The starting design, a 63-residue minibinder, lay against the strands and loops of a single-stranded DNA-binding protein from Actinomycetota, making contact through its own strands, its second helix and its tail.

Target sequence: MMNETTITHIGNLTADPELRVTPSGIAVANFTVAATPRTFDRATNQWRDGDALFLRCTLWRDAAEHAADSLTSGDRVIVTGRLRQRSFETREGEQRTVIELDVDEIGPSLKFATAKPVKATRTGDDEPD

Starting binder sequence: REVEFEYDGRTYEIFDAEDEVYLENKNTGLVTQLDFLTIEELEELSKEELKEKVVENFFKYLR

The predicted pose of the binder on its target:
């Protein structure tokens, strides 16, 4: 797709992934990844936490099921995906804009943790041979 | 319903629009959708209970 903006976003899950199935039978997971930048405050000569960037993510199909089985609130993850913008109007008639991510890939961050992936298997992969 | 609260020197607002619940940082204007709060909870819970849910589900795991 031309003109996509692809990013890498690294941070912590704010809650367990929410897994659901669409009316057409497709799995989808929603979760939010929070990244808190640290900035140098020259007025105090100290590093401080900036405002957290909360990026709501959508992940589809088998990967959605795998994420829901693998990840929980607080886990640090690395996500890549395509930015999406949407706007809506509040009840007071004010316009608001949110930025979200259509996820292409996700993995656990190993910066502060270990992980041992388990290969996903389908029914019938256990051949008796 | 719109519910404001203070946390860590910043002002936040929880509000609903188009059947979804949102959080705005009033200092920056950044908005995100909340998946852990329902519209029913936004209508029924106290300000203190709502703040607690946001702190536990958004701010607890920062960094």
């Amino acid at each position: 797709m031309m003109n996509e903006t692809t990013i890498t976003h690294i941070g912590n899950l704010t809650a367990d992934p929410e897994l659901r199935v669409t009316p057409s039978g497709i799995a989808v997971a929603n979760f939010t990844v929070a990244a808190t930048p640290r900035t140098f405050d020259r007025a105090t000569n100290q590093w401080r936490d900036g405002d957290a960037l909360f990026l709501r993510c959508t992940l589809w199909r088998d990967a959605a099921e795998h994420a829901a089985d693998s990840l929980t609130s607080g886990d640090r993850v690395i996500v890549t995906g395509r930015l999406r913008q949407r706007s809506f109007e509040t009840r007071e008639g004010e316009q608001r804009t949110v930025i979200e991510l259509d996820v292409d890939e996700i993995g656990p961050s190993l910066k502060f943790a270990t992980a041992k992936p388990v290969k996903a298997t389908r029914t019938g992969d256990d051949e008796p041979d | 319903r719109e519910v404001e609260f203070e946390y860590d020197g910043r002002t936040y607002e929880i509000f609903d629009a188009e059947d979804e619940v949102y959080l705005e940082n009033k200092n920056t204007g950044l908005v995100t959708q909340l998946d852990f709060l329902t519209i029913e909870e936004l209508e029924e819970l106290s300000k203190e209970e709502l703040k607690e849910k946001v702190v536990e589900n958004f701010f607890k795991y920062l960094r």

Two target phenylalanines organized the interface. Binder residues Phe15, Ala17 and Tyr22 gathered around Phe88, while the binder's Thr32, Phe58, Phe59 and Leu62 surrounded Phe54. Polar links accompanied these clusters: the binder's Tyr22, Gln33 and Asp35 engaged a pair of target arginines, Arg56 and Arg86, and its Arg10 paired with target Asp51. All structures described here, and every gain, loss or tie in binding, came from computation rather than measurement.

The first round combined Tyr22→Phe with Gln33→Lys, and the binder was predicted to bind far worse. Tyr22 had hydrogen-bonded to target Arg86, and Gln33 to both Arg56 and Arg86. The variant could not be placed reliably, so its contacts were unknown. Removing a hydroxyl and bringing a positive charge toward two arginines could each have done harm.

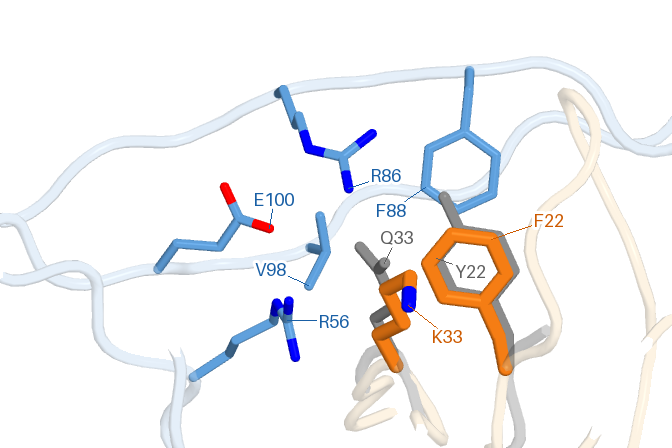
Tyr22→Phe and Gln33→Lys are shown with old side chains in gray, new ones in orange, and target residues, including Arg56, Arg86 and Phe88, in blue. Dashes in these pictures mark polar contacts in a single prediction; the text follows the consensus of the predictions, so the two can differ.

Ala17→Val, in the second round, was predicted to bind worse than the start. Both side chains rested against target Phe88, but elsewhere binder Asp35 lost its packing against target Arg56. The branched valine may have nudged the binder out of register.

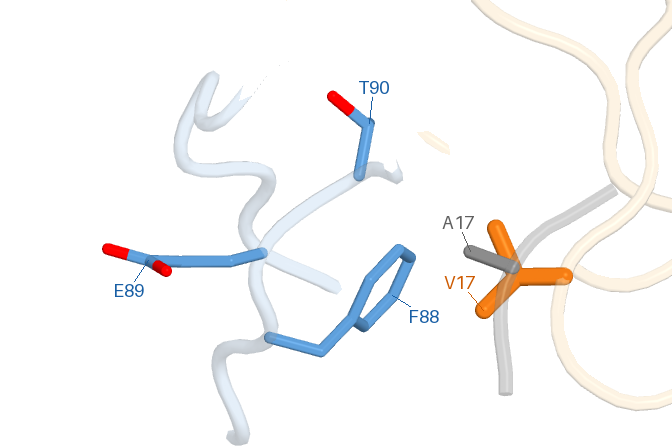
Ala17→Val is shown beside target Phe88, Glu89 and Thr90.

Round three paired Tyr22→Trp with Arg63→Ser and gave a design predicted to bind worse. Tyr22 had touched target Phe88 and Val98 besides bonding to Arg86, whereas binder Arg63 had only grazed the surface. No dependable arrangement emerged. The larger ring at the more involved position was the likelier cause, though neither change was tested alone.

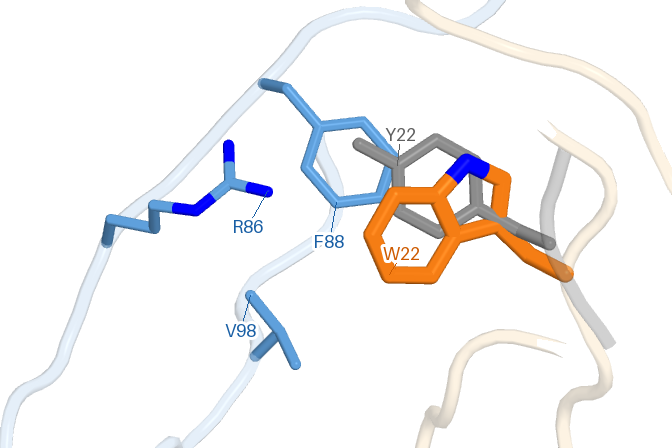
Tyr22→Trp is shown with target Arg86, Phe88 and Val98.

With Arg10→His and Thr32→Ser in round four, predicted binding was far worse. Arg10 had formed a salt bridge with target Asp51 and a hydrogen bond to the backbone of Asp49, and binder Thr32 had leaned on target Phe54. The new placement was uncertain, but histidine is shorter and mostly uncharged, and serine lacks threonine's methyl group, so either site could have suffered.

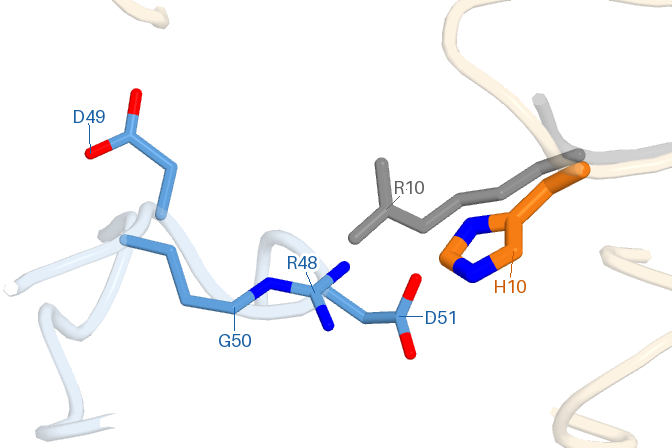
Arg10→His is overlaid on the earlier design's pose, near target Asp49, Gly50 and Asp51.

Round five tried Arg10→Leu and Phe59→Asp, a combination predicted to bind far worse. Again the model settled on no trustworthy complex. Leucine could not have kept the salt bridge to target Asp51, and aspartate put a charge where an aromatic ring had covered target Phe54.

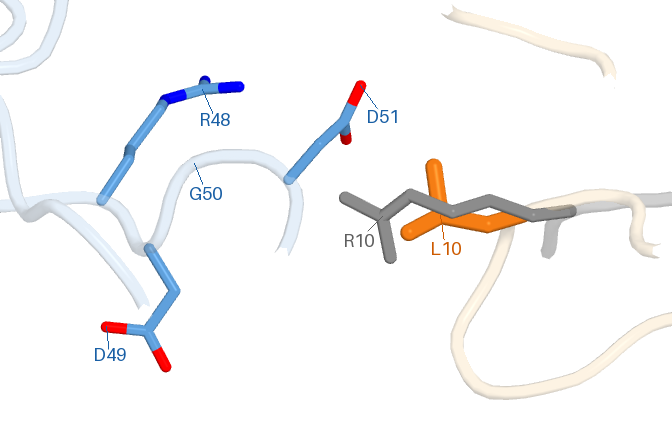
Arg10→Leu is shown along the target stretch from Arg48 to Asp51.

In round six, Leu30→Ile made predicted binding worse. Leucine had only brushed target Ala52, and isoleucine made no consistent contact. So small a difference in contacts did not explain the result.

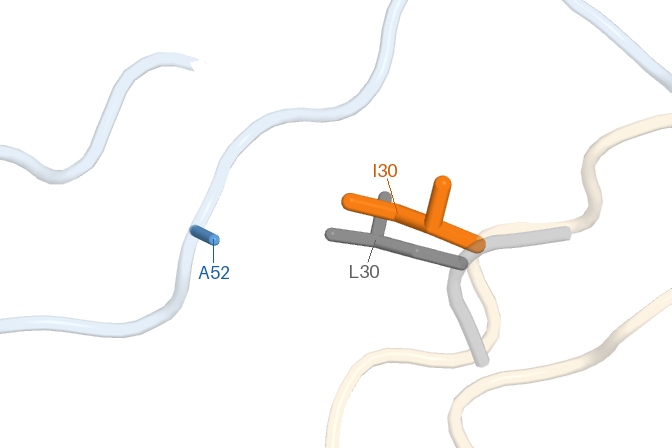
Leu30→Ile is shown near target Ala52.

The seventh round brought Tyr22→Asn and Leu30→Val, and the variant was predicted to bind far worse. Its position on the target was unresolved. Asparagine can form hydrogen bonds, but it probably lacked the reach to target Arg86 and the broad face that tyrosine had offered Phe88. The change at binder position 30 may have added to the loss.

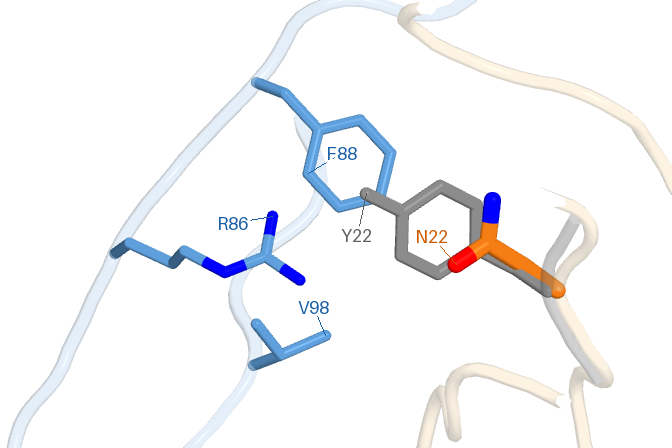
Tyr22→Asn is overlaid on the earlier design's pose, with target Arg86, Phe88 and Val98.

Round eight introduced Glu24→Arg and Val31→Leu; this design was predicted to bind far better and replaced the start as the running best. Valine had touched only target Val98, while the longer leucine also reached Phe88 and Arg96. Position 24 exchanged a salt bridge with target Arg96 for a nearby like charge, ordinarily a poor trade, although binder Lys26 no longer sat close to that arginine.

Elsewhere, binder Arg10 gained a hydrogen bond to the backbone of target Gly50, binder Glu18 met target Phe88, and the backbone of binder Leu62 bonded to target Thr36. Fuller packing by leucine was a plausible source of the gain, but the two changes were never separated.

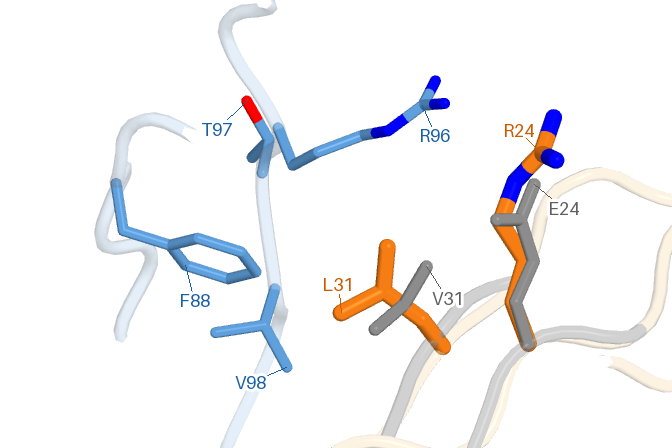
Glu24→Arg and Val31→Leu are shown with target Phe88, Arg96 and Val98.

Added to that design in round nine, Phe58→Met was predicted to bind better and was carried forward. The ring had contacted target Thr14, Thr32 and Phe54, and methionine kept only Phe54. The contacts alone did not account for the improvement, though a flexible side chain may have let the helix settle more comfortably.

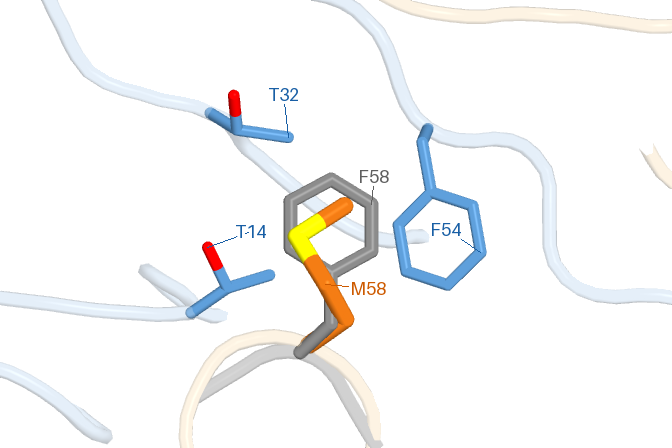
Phe58→Met is shown with target Thr14, Thr32 and Phe54.

Round ten's Gln33→Glu was predicted to bind worse than the new running best. Glutamate still lay against target Arg56 and formed a salt bridge with Arg86, but it gave up glutamine's hydrogen bonds and came near target Glu100. The backbone of binder Tyr61 also lost a hydrogen bond to target Asn12. A neutral amide apparently suited this patch of mixed charge better than an acid did.

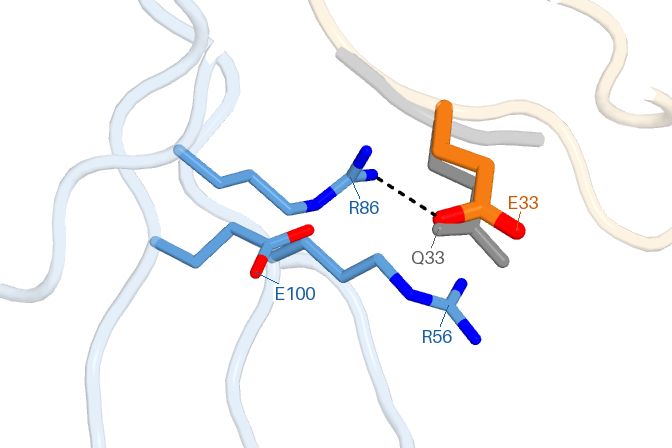
Gln33→Glu is shown among target Arg56, Arg86 and Glu100.

Glu2→Asp, in round eleven, left predicted binding about the same and was not kept. Either acid sat near target Glu92, so shortening the side chain left the like charges together.

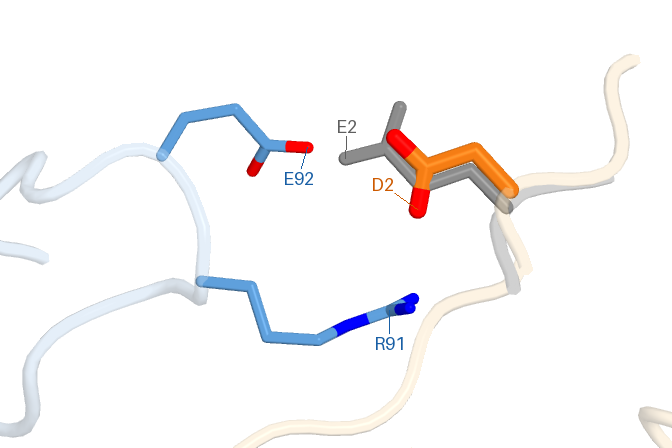
Glu2→Asp is shown near target Arg91 and Glu92.

In round twelve, Tyr22→Arg came with the reversal Met58→Phe, and the result was predicted to bind far worse. No reliable structure of the complex was obtained. Arginine probably faced repulsion from target Arg86, which tyrosine had both touched and hydrogen-bonded, while restoring phenylalanine beside target Phe54 undid an earlier gain.

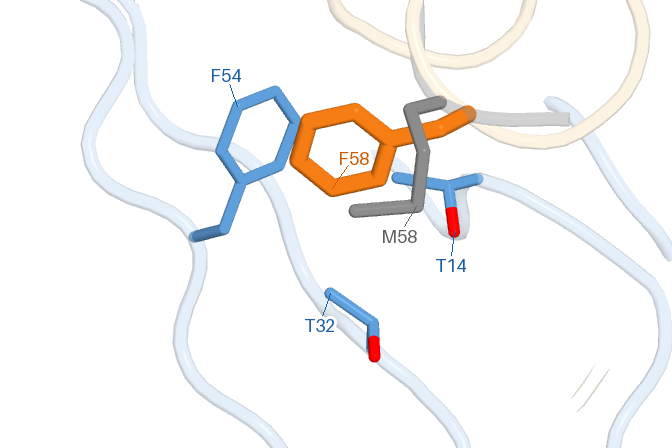
Met58→Phe is overlaid on the earlier design's pose, beside target Thr14, Thr32 and Phe54.

The thirteenth round tested Phe15→Ile, which was predicted to bind about as well as the running best and did not replace it. Contact with target Phe88 gave way to a glancing touch on Thr90. With several other binder residues around Phe88, this ring seemed dispensable.

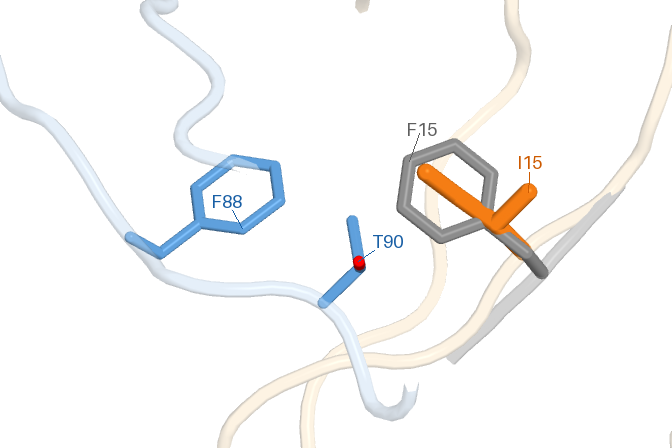
Phe15→Ile is shown with target Phe88 and Thr90.

After Asn57→Asp in round fourteen, the binder was predicted to bind worse. The backbone of Asn57 had hydrogen-bonded to target Thr14, which aspartate scarcely reached, and the bond from binder Tyr61 to target Asn12 also disappeared. Since both bonds used the binder's backbone, the new charge may have acted indirectly, by shifting the helix end and tail.

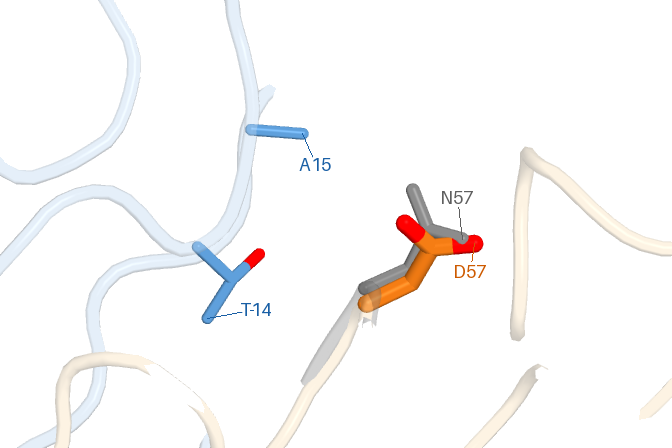
Asn57→Asp is shown beside target Thr14 and Ala15.

Round fifteen joined Glu2→Trp to Phe15→His, with essentially no effect on predicted binding, and neither was retained. Tryptophan removed the like charge near target Glu92 but only skimmed that region. Histidine made only light contact with target Phe88 and Arg96, while binder Tyr22 regained contact with target Val98. Small gains and losses may have cancelled.

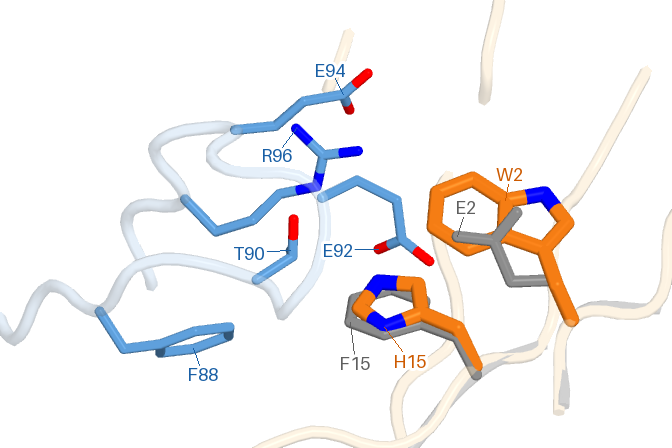
Glu2→Trp and Phe15→His are shown with target Phe88, Glu92, Glu94 and Arg96.

For Arg10→Trp with Tyr22→Phe, in round sixteen, the prediction was far worse binding. Tryptophan lay against target Gly50 and Asp51 without arginine's salt bridge or its hydrogen bonds to the backbone. Phenylalanine kept target Phe88 but lost Arg86, and binder Tyr61 let go of target Asn12. New links formed, from binder Tyr12 and Thr28 to target Asp51 and from binder Glu20 to target Arg86, but evidently did not compensate.

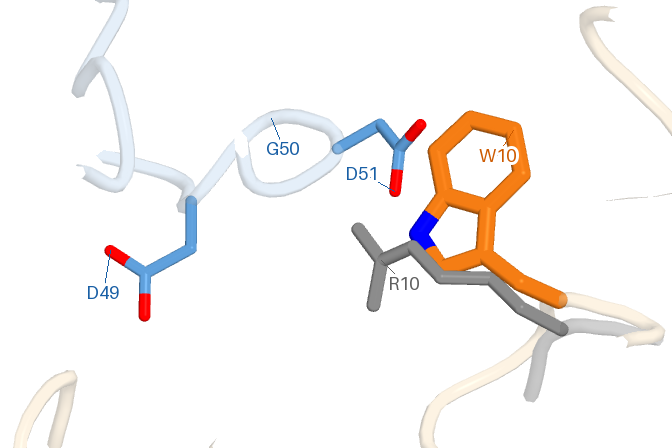
Arg10→Trp is shown with target Asp49, Gly50 and Asp51.

The best design overall was that of round nine, carrying Glu24→Arg, Val31→Leu and Phe58→Met. It was predicted to bind far better than the start, with a confidently modelled interface.

Final binder sequence: REVEFEYDGRTYEIFDAEDEVYLRNKNTGLLTQLDFLTIEELEELSKEELKEKVVENMFKYLR

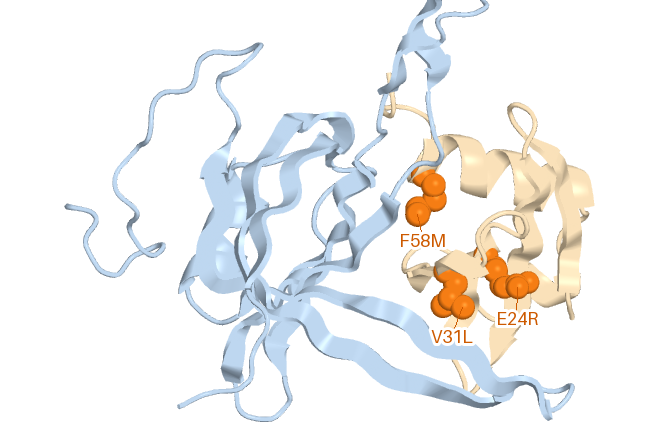
The whole final complex is shown with the target in pale blue, the binder in pale orange, and the side chains that differ from the start as orange spheres.

The predictions favored a binder that covered both target phenylalanines with well-fitted nonpolar groups. Around target Phe88, this meant a small alanine at binder position 17 and leucine at 31, the latter tested only alongside Arg24. At target Phe54, methionine was preferred to phenylalanine at binder position 58, with the binder's Thr32, Phe59 and Leu62 completing the cluster.

The favored polar contacts came from binder Arg10, facing target Asp51 and the adjoining backbone, and from binder Tyr22 and a neutral Gln33, facing target Arg86. Every replacement of Arg10 or Tyr22 was predicted to bind worse, though each came with a second change. Binder positions 2 and 15 tolerated the substitutions tried. The predictions argued against acids at binder positions 33 and 57, valine at 17, isoleucine at 30, and probably any charge at 59 against target Phe54.